# Side-chain preferences of a minibinder on a bacterial peroxiredoxin

The surface that the binder covers on its target, a thioredoxin-dependent peroxiredoxin from Gammaproteobacteria, has two adjoining parts. One is a leucine-rich pair of strands joined by a glycine-proline turn, and the other is a loop running into the start of a helix. Lysine and arginine side chains lie alongside these patches.

Target sequence: MGIFSSSLASELDIGIQAPQFELSDQVETVHELKDYLGKWVVIYFYPKDDTPGCIKEACAFRDDIATLQNLDVQVIGISVDTTESHGKFADKYSLQFPLLADIGGKVASSYGSLTKLGPLKLAKRHTFIIDSEGKLAKIYRSVKPATHSDEIIAEIKKLQN

Starting sequence of the 63-residue minibinder: QFSEEIIERAYRVFGPSDLFADIETDGDDLYIYFSKDKEDYRKLNERELLRNIREYEREERRR

Computed backbone of the complex, before any changes:
């Protein structure tokens, strides 16, 4: 039994098991990280559906989805918004990858990606690349929405070789 | 649309956050920006704003 040494986000590092989750997507399908063992996973946290930065980031991933699928990568977006909000966001911008509803921000907190703006809980714009064994392979804490998908593709190609 | 008093309370509630960039109003909506390029924000109407302010003030009294 670990003595809380692995329970805080400040202890996330390359090579450790990514924090688990169990969250519903925009069509109420439940996702767990273990469902993706055998594939690479890109989890991108973002603050709020349907704002300019979040639109740019989601659309860039959408536009690159065929390339990512050919690399055997699953993209997953996570925010504290509801499944209903995610549904409207996905419909509006034709987003086909899962958007997970982290109500209360517990998953974002476990990844060290939760913050507060006054009383409001928000996910930070952080991205985690998780390898096919469920281990953290890369962490991004300074993300530029418009170019991030290209950055991810380049890194995945490096990591898989 | 938003009284000067309500705006001042909003600054006291949201301003201390490291993410806070600015507050702007547009008609019946208040925008709280948490990026300097104004691409990240929360939009609140007066009812939502007051709910958040009261929640924050309640939490501060418990500390």
């Amino acid at each position: 039994m670990g003595i809380f040494s692995s329970s805080l986000a400040s202890e996330l590092d390359i090579g450790i098991q990514a924090p688990q989750f169990e969250l519903s997507d925009q069509v109420e399908t439940v996702h767990e990280l273990k469902d993706y063992l055998g594939k690479w996973v890109v989890i991108y946290f973002y603050p709020k559906d349907d704002t300019p930065g979040c639109i740019k980031e989601a659309c860039a991933f959408r536009d690159d989805i065929a390339t990512l699928q050919n690399l055997d990568v699953q993209v997953i977006g996570i925010s504290v918004d509801t499944t209903e909000s995610h549904g409207k966001f996905a419909d509006k911008y034709s987003l086909q990858f899962p958007l997970l509803a982290d109500i209360g921000g517990k998953v974002a907190s476990s990844y060290g990606s939760l913050t507060k703006l006054g009383p409001l809980k928000l996910a930070k714009r952080h991205t985690f690349i998780i390898d096919s064994e469920g281990k953290l392979a890369k962490i991004y804490r300074s993300v530029k929405p418009a170019t991030h998908s290209d950055e991810i593709i380049a890194e995945i190609k490096k990591l898989q070789n | 649309q938003f009284s000067e008093e309500i705006i001042e309370r909003a600054y006291r509630v949201f301003g201390p956050s490291d993410l806070f960039a600015d507050i702007e109003t547009d008609g019946d909506d208040l925008y709280i920006y948490f990026s300097k390029d104004k691409e990240d924000y929360r939009k609140l109407n007066e009812r939502e704003l007051l709910r958040n302010i009261r929640e924050y003030e309640r939490e501060e009294r418990r500390r």

All structures and effects on binding described here come from computation rather than experiment. Each candidate is made from, and compared with, the best design so far, called the baseline. Changes always refer to binder residues.

## The leucine-rich strands and the neighbouring helix

The first candidate combines Phe14Trp with Glu39Lys and is predicted to diminish binding greatly. In the baseline, binder Phe14 lies against the target turn from Leu117 to Leu120, while binder Glu39 forms a salt bridge with target Lys56. The candidate cannot be placed reliably on the target. A bulkier ring, a reversed charge or both could be responsible.

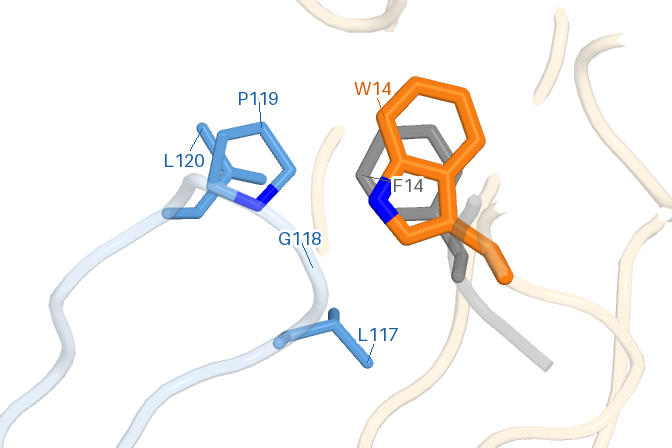
Phe14Trp overlaid on the baseline pose near target Leu117, Gly118, Pro119 and Leu120, with the old side chain gray, the new one orange and target residues blue. In every panel, a dashed line is a polar contact in that particular model; the text goes by what most predictions agree on, which may be fewer bonds.

Phe34Glu, made alone, is predicted to diminish binding sharply. The original ring reaches from a binder loop to target Pro47, Leu117 and Leu122. No dependable pose emerges with glutamate, probably because these nonpolar neighbours cannot compensate a charge for the water it loses.

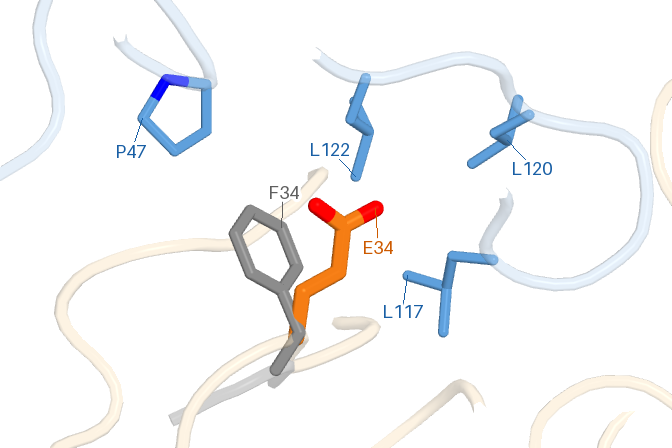
Phe34Glu overlaid on the baseline pose, with target Pro47, Leu117, Leu120 and Leu122.

Together, Phe34Ile and Tyr41Asp are predicted to diminish binding severely. Isoleucine keeps position 34 nonpolar, whereas aspartate removes the ring that a binder strand rests on target Thr51 and Pro52. The resulting arrangement is uncertain, and the effects of the two changes cannot be separated.

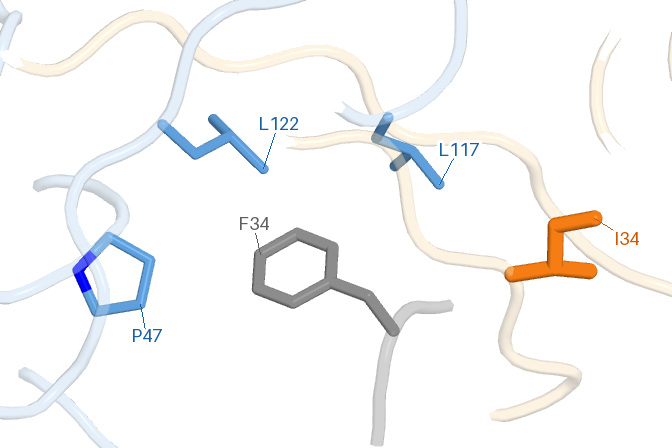
Phe34Ile overlaid on the baseline pose, with target Pro47, Leu117 and Leu122.

Glu39Lys by itself is predicted to diminish binding greatly. The baseline glutamate touches target Pro52, makes a backbone hydrogen bond with Gly53 and pairs with Lys56. The candidate has no trustworthy pose, but replacing attraction to Lys56 with repulsion is a likely cause. Since this change suffices for a large loss, the first candidate says little about tryptophan at position 14.

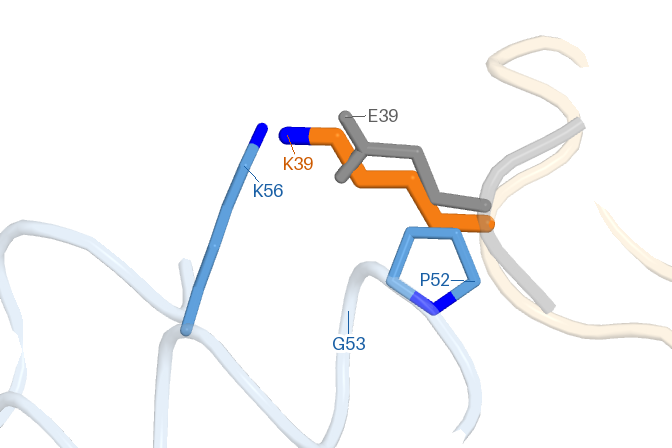
Glu39Lys overlaid on the baseline pose, with target Pro52, Gly53 and Lys56.

Arg42Val is predicted to boost binding greatly. The arginine, on the binder's third strand, touches target Leu120 and Leu122 but holds its positive charge close to target Lys48. Valine keeps the leucine contacts and no longer meets the lysine, so relief of repulsion plausibly explains the gain. Its branched side chain also suits a strand. This candidate becomes the baseline.

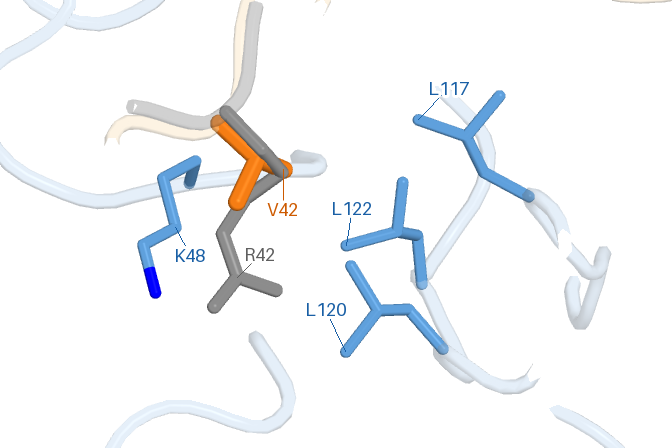
Arg42Val with target Lys48, Leu117, Leu120 and Leu122.

## The glycine-proline turn

With Phe14Ala, binding is predicted to diminish steeply. Phenylalanine projects from the binder's first helix across target Leu117, Gly118, Pro119 and Leu120. With only a methyl group there, the binder finds no convincing placement, which suggests that covering this turn takes a substantial side chain.

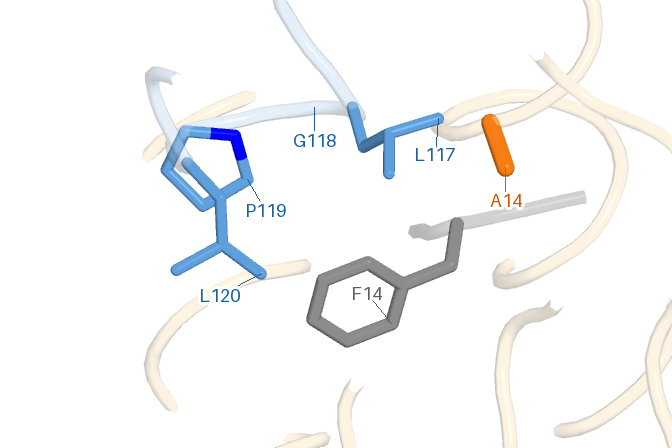
Phe14Ala with target Leu117, Gly118, Pro119 and Leu120.

Pairing Val13Leu with Phe20Lys is predicted to diminish binding by a wide margin. Binder position 13 touches target Pro119 with either side chain. Position 20 gives up a marginal contact with target Leu117, and binder Asn52 loses touch with target Leu120. These modest differences do not explain so large a loss.

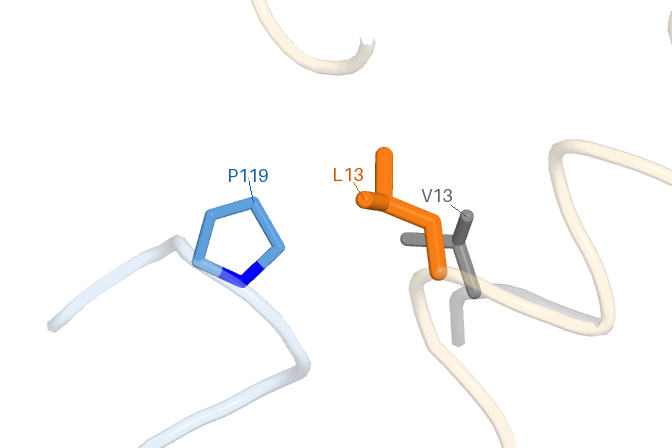
Val13Leu beside target Pro119.

## The nonpolar patch around target Leu117 and Leu122

Phe20Val and Phe34Val together leave predicted binding about the same. Binder position 20 still only grazes target Leu117, while Val34 retains target Leu117 and Leu122 but no longer reaches Pro47. Binder Tyr56 gains contact with the target turn as binder Phe14 loses part of its own, and binder Ile32 leaves Leu117. A ring at position 34 appears dispensable here, although neither change is carried forward.

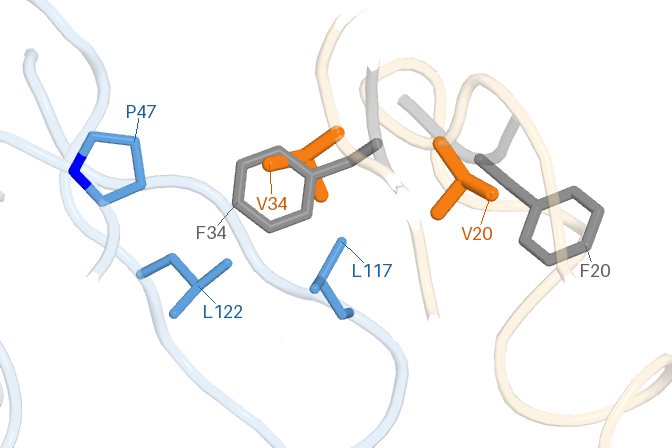
Phe34Val and Phe20Val with target Pro47, Leu117 and Leu122.

The candidate carrying Asp22Gly and Phe34Leu is predicted to boost binding. Leucine keeps target Leu117 and Leu122 and gives up Pro47, while position 22, in the binder's first strand, has no persistent target contact before or after. Binder Tyr56 gains target Gly118, but binder Phe14 and Val42 lose some contact around the turn. The contacts do not reveal which change helps, and both enter the baseline.

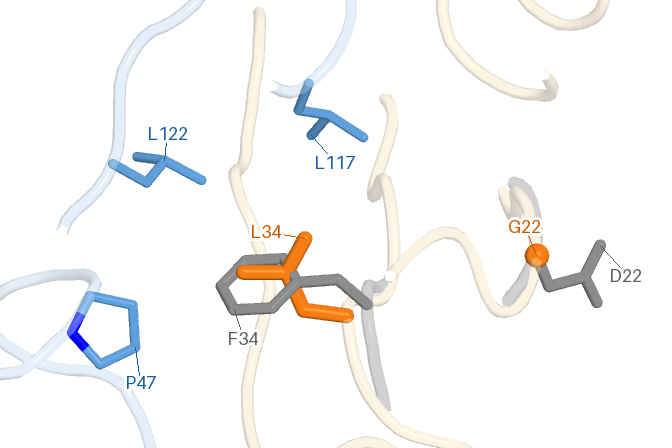
Phe34Leu and Asp22Gly with target Pro47, Leu117 and Leu122.

Leu34Met with Tyr41Leu has essentially no effect on predicted binding. Methionine meets the same target leucines, and Leu41 keeps target Thr51 while losing Pro52. Binder Phe14 regains target Pro119 and Leu120, perhaps offsetting that loss. Both positions seem to tolerate other nonpolar side chains, at least in combination. The baseline stays as it is.

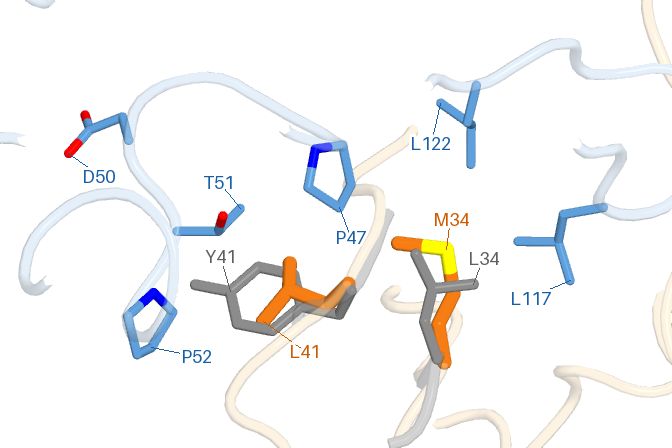
Leu34Met and Tyr41Leu with target Pro47, Asp50, Thr51, Pro52, Leu117 and Leu122.

## The polar margins

When Leu19Asp accompanies Glu39Ser, predicted binding is roughly unchanged. Binder Asp19 stays against target Thr115 and adds a hydrogen bond to it. Ser39 preserves the contact with target Pro52 and the backbone bond to Gly53, but loses the salt bridge to Lys56. Binder Phe14 and Phe20 also gain contact with target leucines, so gains and losses may cancel. Neither change is kept.

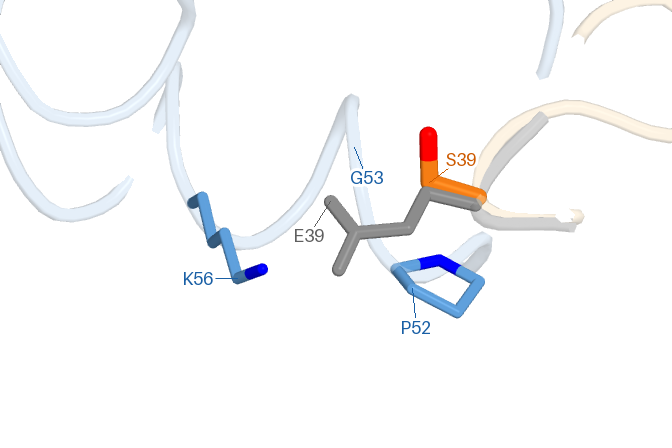
Glu39Ser with target Pro52, Gly53 and Lys56.

Tyr41Glu is predicted to diminish binding. Where tyrosine lies against target Thr51 and Pro52, glutamate only brushes Lys48 and Thr51, and a new contact between binder Leu34 and target Pro47 does not make up the difference. Taken with the leucine and aspartate candidates, this suggests that position 41 needs nonpolar surface more than a negative charge.

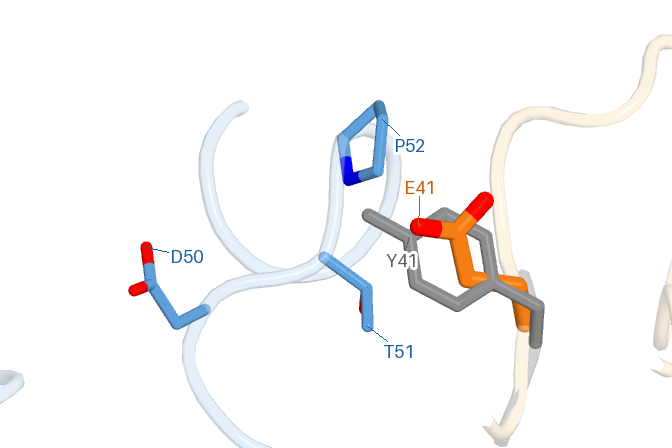
Tyr41Glu with target Asp50, Thr51 and Pro52.

Asp18Glu combined with Leu34Val is predicted to boost binding. The aspartate, in a binder loop, has no lasting target contact, whereas glutamate, longer by a methylene group, forms a hydrogen bond with target Thr115 and a salt bridge with Lys124. Val34 maintains contact with target Leu117 and Leu122, and binder Ser17 shifts its hydrogen bond from the backbone of target Lys116 to that of Gly118. The new polar contacts are a plausible cause, though neither change is tested alone. Both are carried forward.

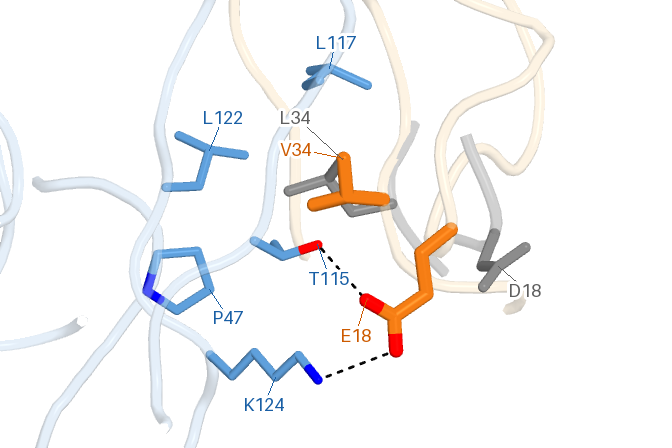
Leu34Val and Asp18Glu with target Pro47, Thr115, Leu117, Leu122 and Lys124.

On this baseline, Glu39Lys is again predicted to diminish binding greatly. Lysine retains the contact with target Pro52 and the backbone bond to Gly53, but the salt bridge to Lys56 disappears. Among other shifts, binder Glu18 loses its hydrogen bond to target Thr115. The same outcome in two backgrounds supports the inference that a positive charge is poorly suited to this position.

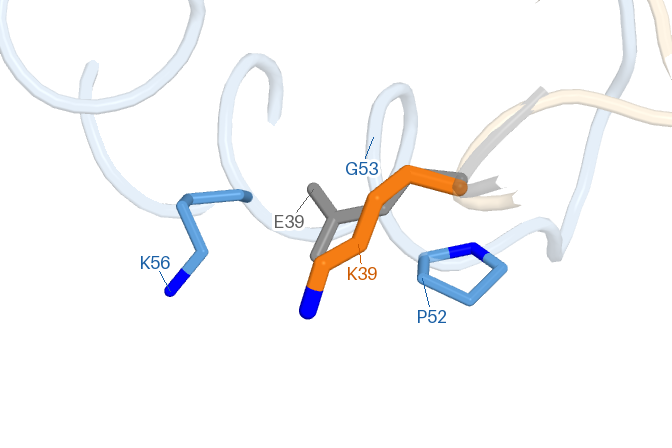
Glu39Lys with target Pro52, Gly53 and Lys56.

## Contacts at the turn and the start of the helix

Ser17Ile and Tyr41Glu are jointly predicted to diminish binding sharply. Isoleucine lacks the hydroxyl that bonds to the backbone of target Gly118, and glutamate removes the ring from target Thr51 and Pro52. No reliable complex is obtained. Because Tyr41Glu is unfavorable alone on an earlier baseline, the share due to Ser17Ile remains uncertain.

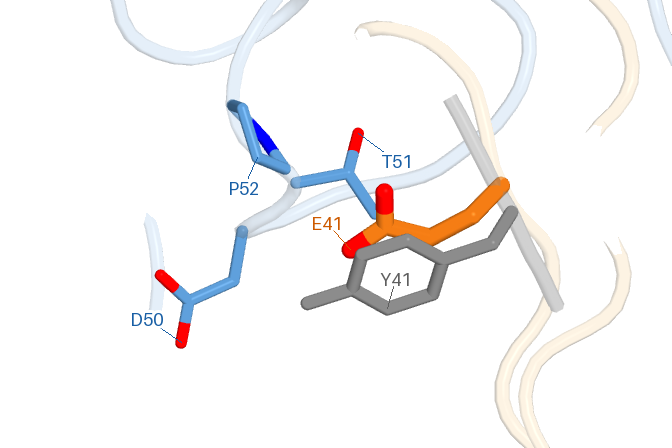
Tyr41Glu near target Asp50, Thr51 and Pro52.

For Phe14Leu with Asn52Tyr, the prediction is greatly diminished binding. Leu14 still touches target Leu117 but loses Gly118, while Tyr52, on the binder's second helix, meets target Pro119 and Leu120 as asparagine does. Reduced coverage of the turn would agree with the result for Phe14Ala, but the bulk of the tyrosine could also contribute.

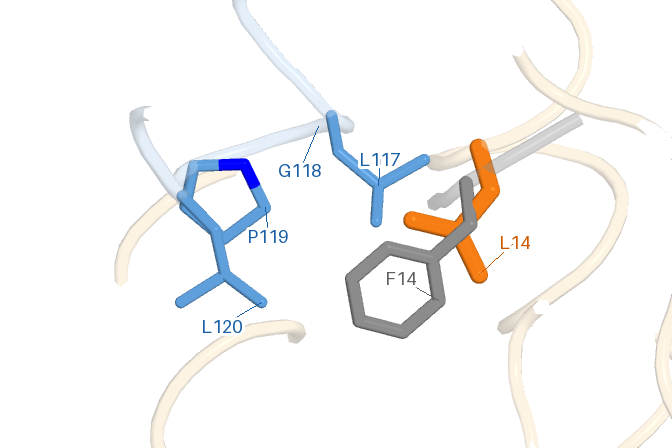
Phe14Leu with target Leu117, Gly118, Pro119 and Leu120.

Glu18Asp together with Glu39Ser is predicted to diminish binding. Here Asp18 keeps the bonds to target Thr115 and Lys124, so glutamate's length is not strictly needed to reach them. Ser39 loses the salt bridge to target Lys56, and binder Ser17 returns to the backbone of target Lys116. The missing bridge may explain the decline, this time without Asp19 to compensate, although the shorter side chain at position 18 may also matter.

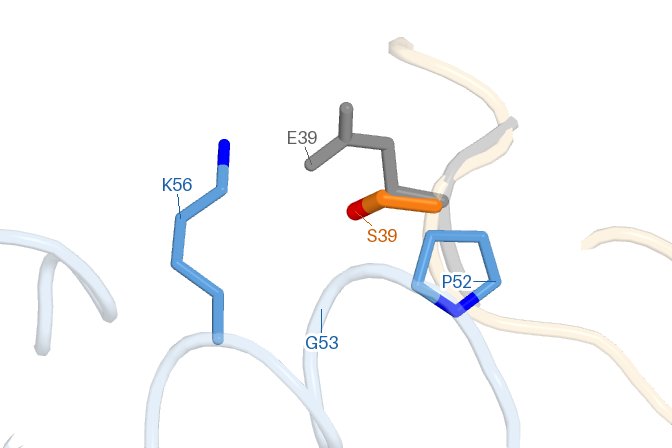
Glu39Ser near target Pro52, Gly53 and Lys56.

## The interface as a whole

The best design overall carries Asp18Glu, Asp22Gly, Phe34Val and Arg42Val relative to the start. It is predicted to bind far better than the starting design, and its interface is modelled with confidence.

Final sequence: QFSEEIIERAYRVFGPSELFAGIETDGDDLYIYVSKDKEDYVKLNERELLRNIREYEREERRR

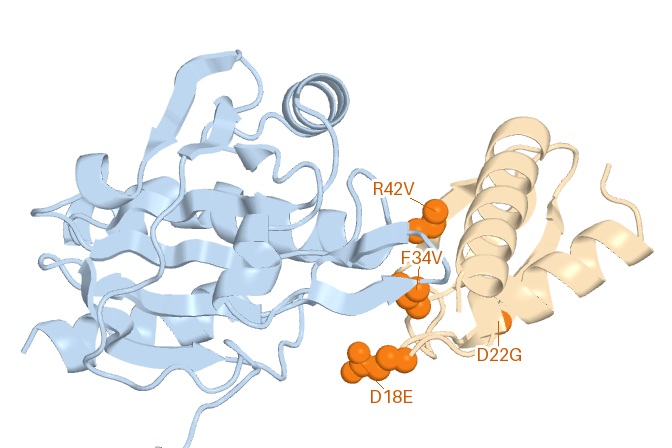
The final complex, with the target pale blue, the binder pale orange and the side chains that differ from the start shown as orange spheres.

The predictions favor a nonpolar centre bordered by well-placed acidic residues. At the centre, binder Phe14 covers target Leu117 and Gly118, supported by binder Ser17 and Ile32, while binder Asn52, Glu55 and Tyr56 surround target Pro119. Binder positions 34 and 42 face the target leucines and suit aliphatic side chains, with valine serving at both. Position 41 favors tyrosine, or possibly leucine, against target Thr51.

At the margins, binder Glu39 pairs with target Lys56, binder Glu18 with target Lys124, and binder Asp40 with target Arg125. The first pairing has the strongest support, while Asp40 is never varied. The predictions argue against positive charge at binder positions 39 and 42, negative charge at 34 and 41, and a small side chain at 14. Acidic groups appear useful where they meet a specific partner on the target, and costly where they displace the nonpolar contacts at the centre.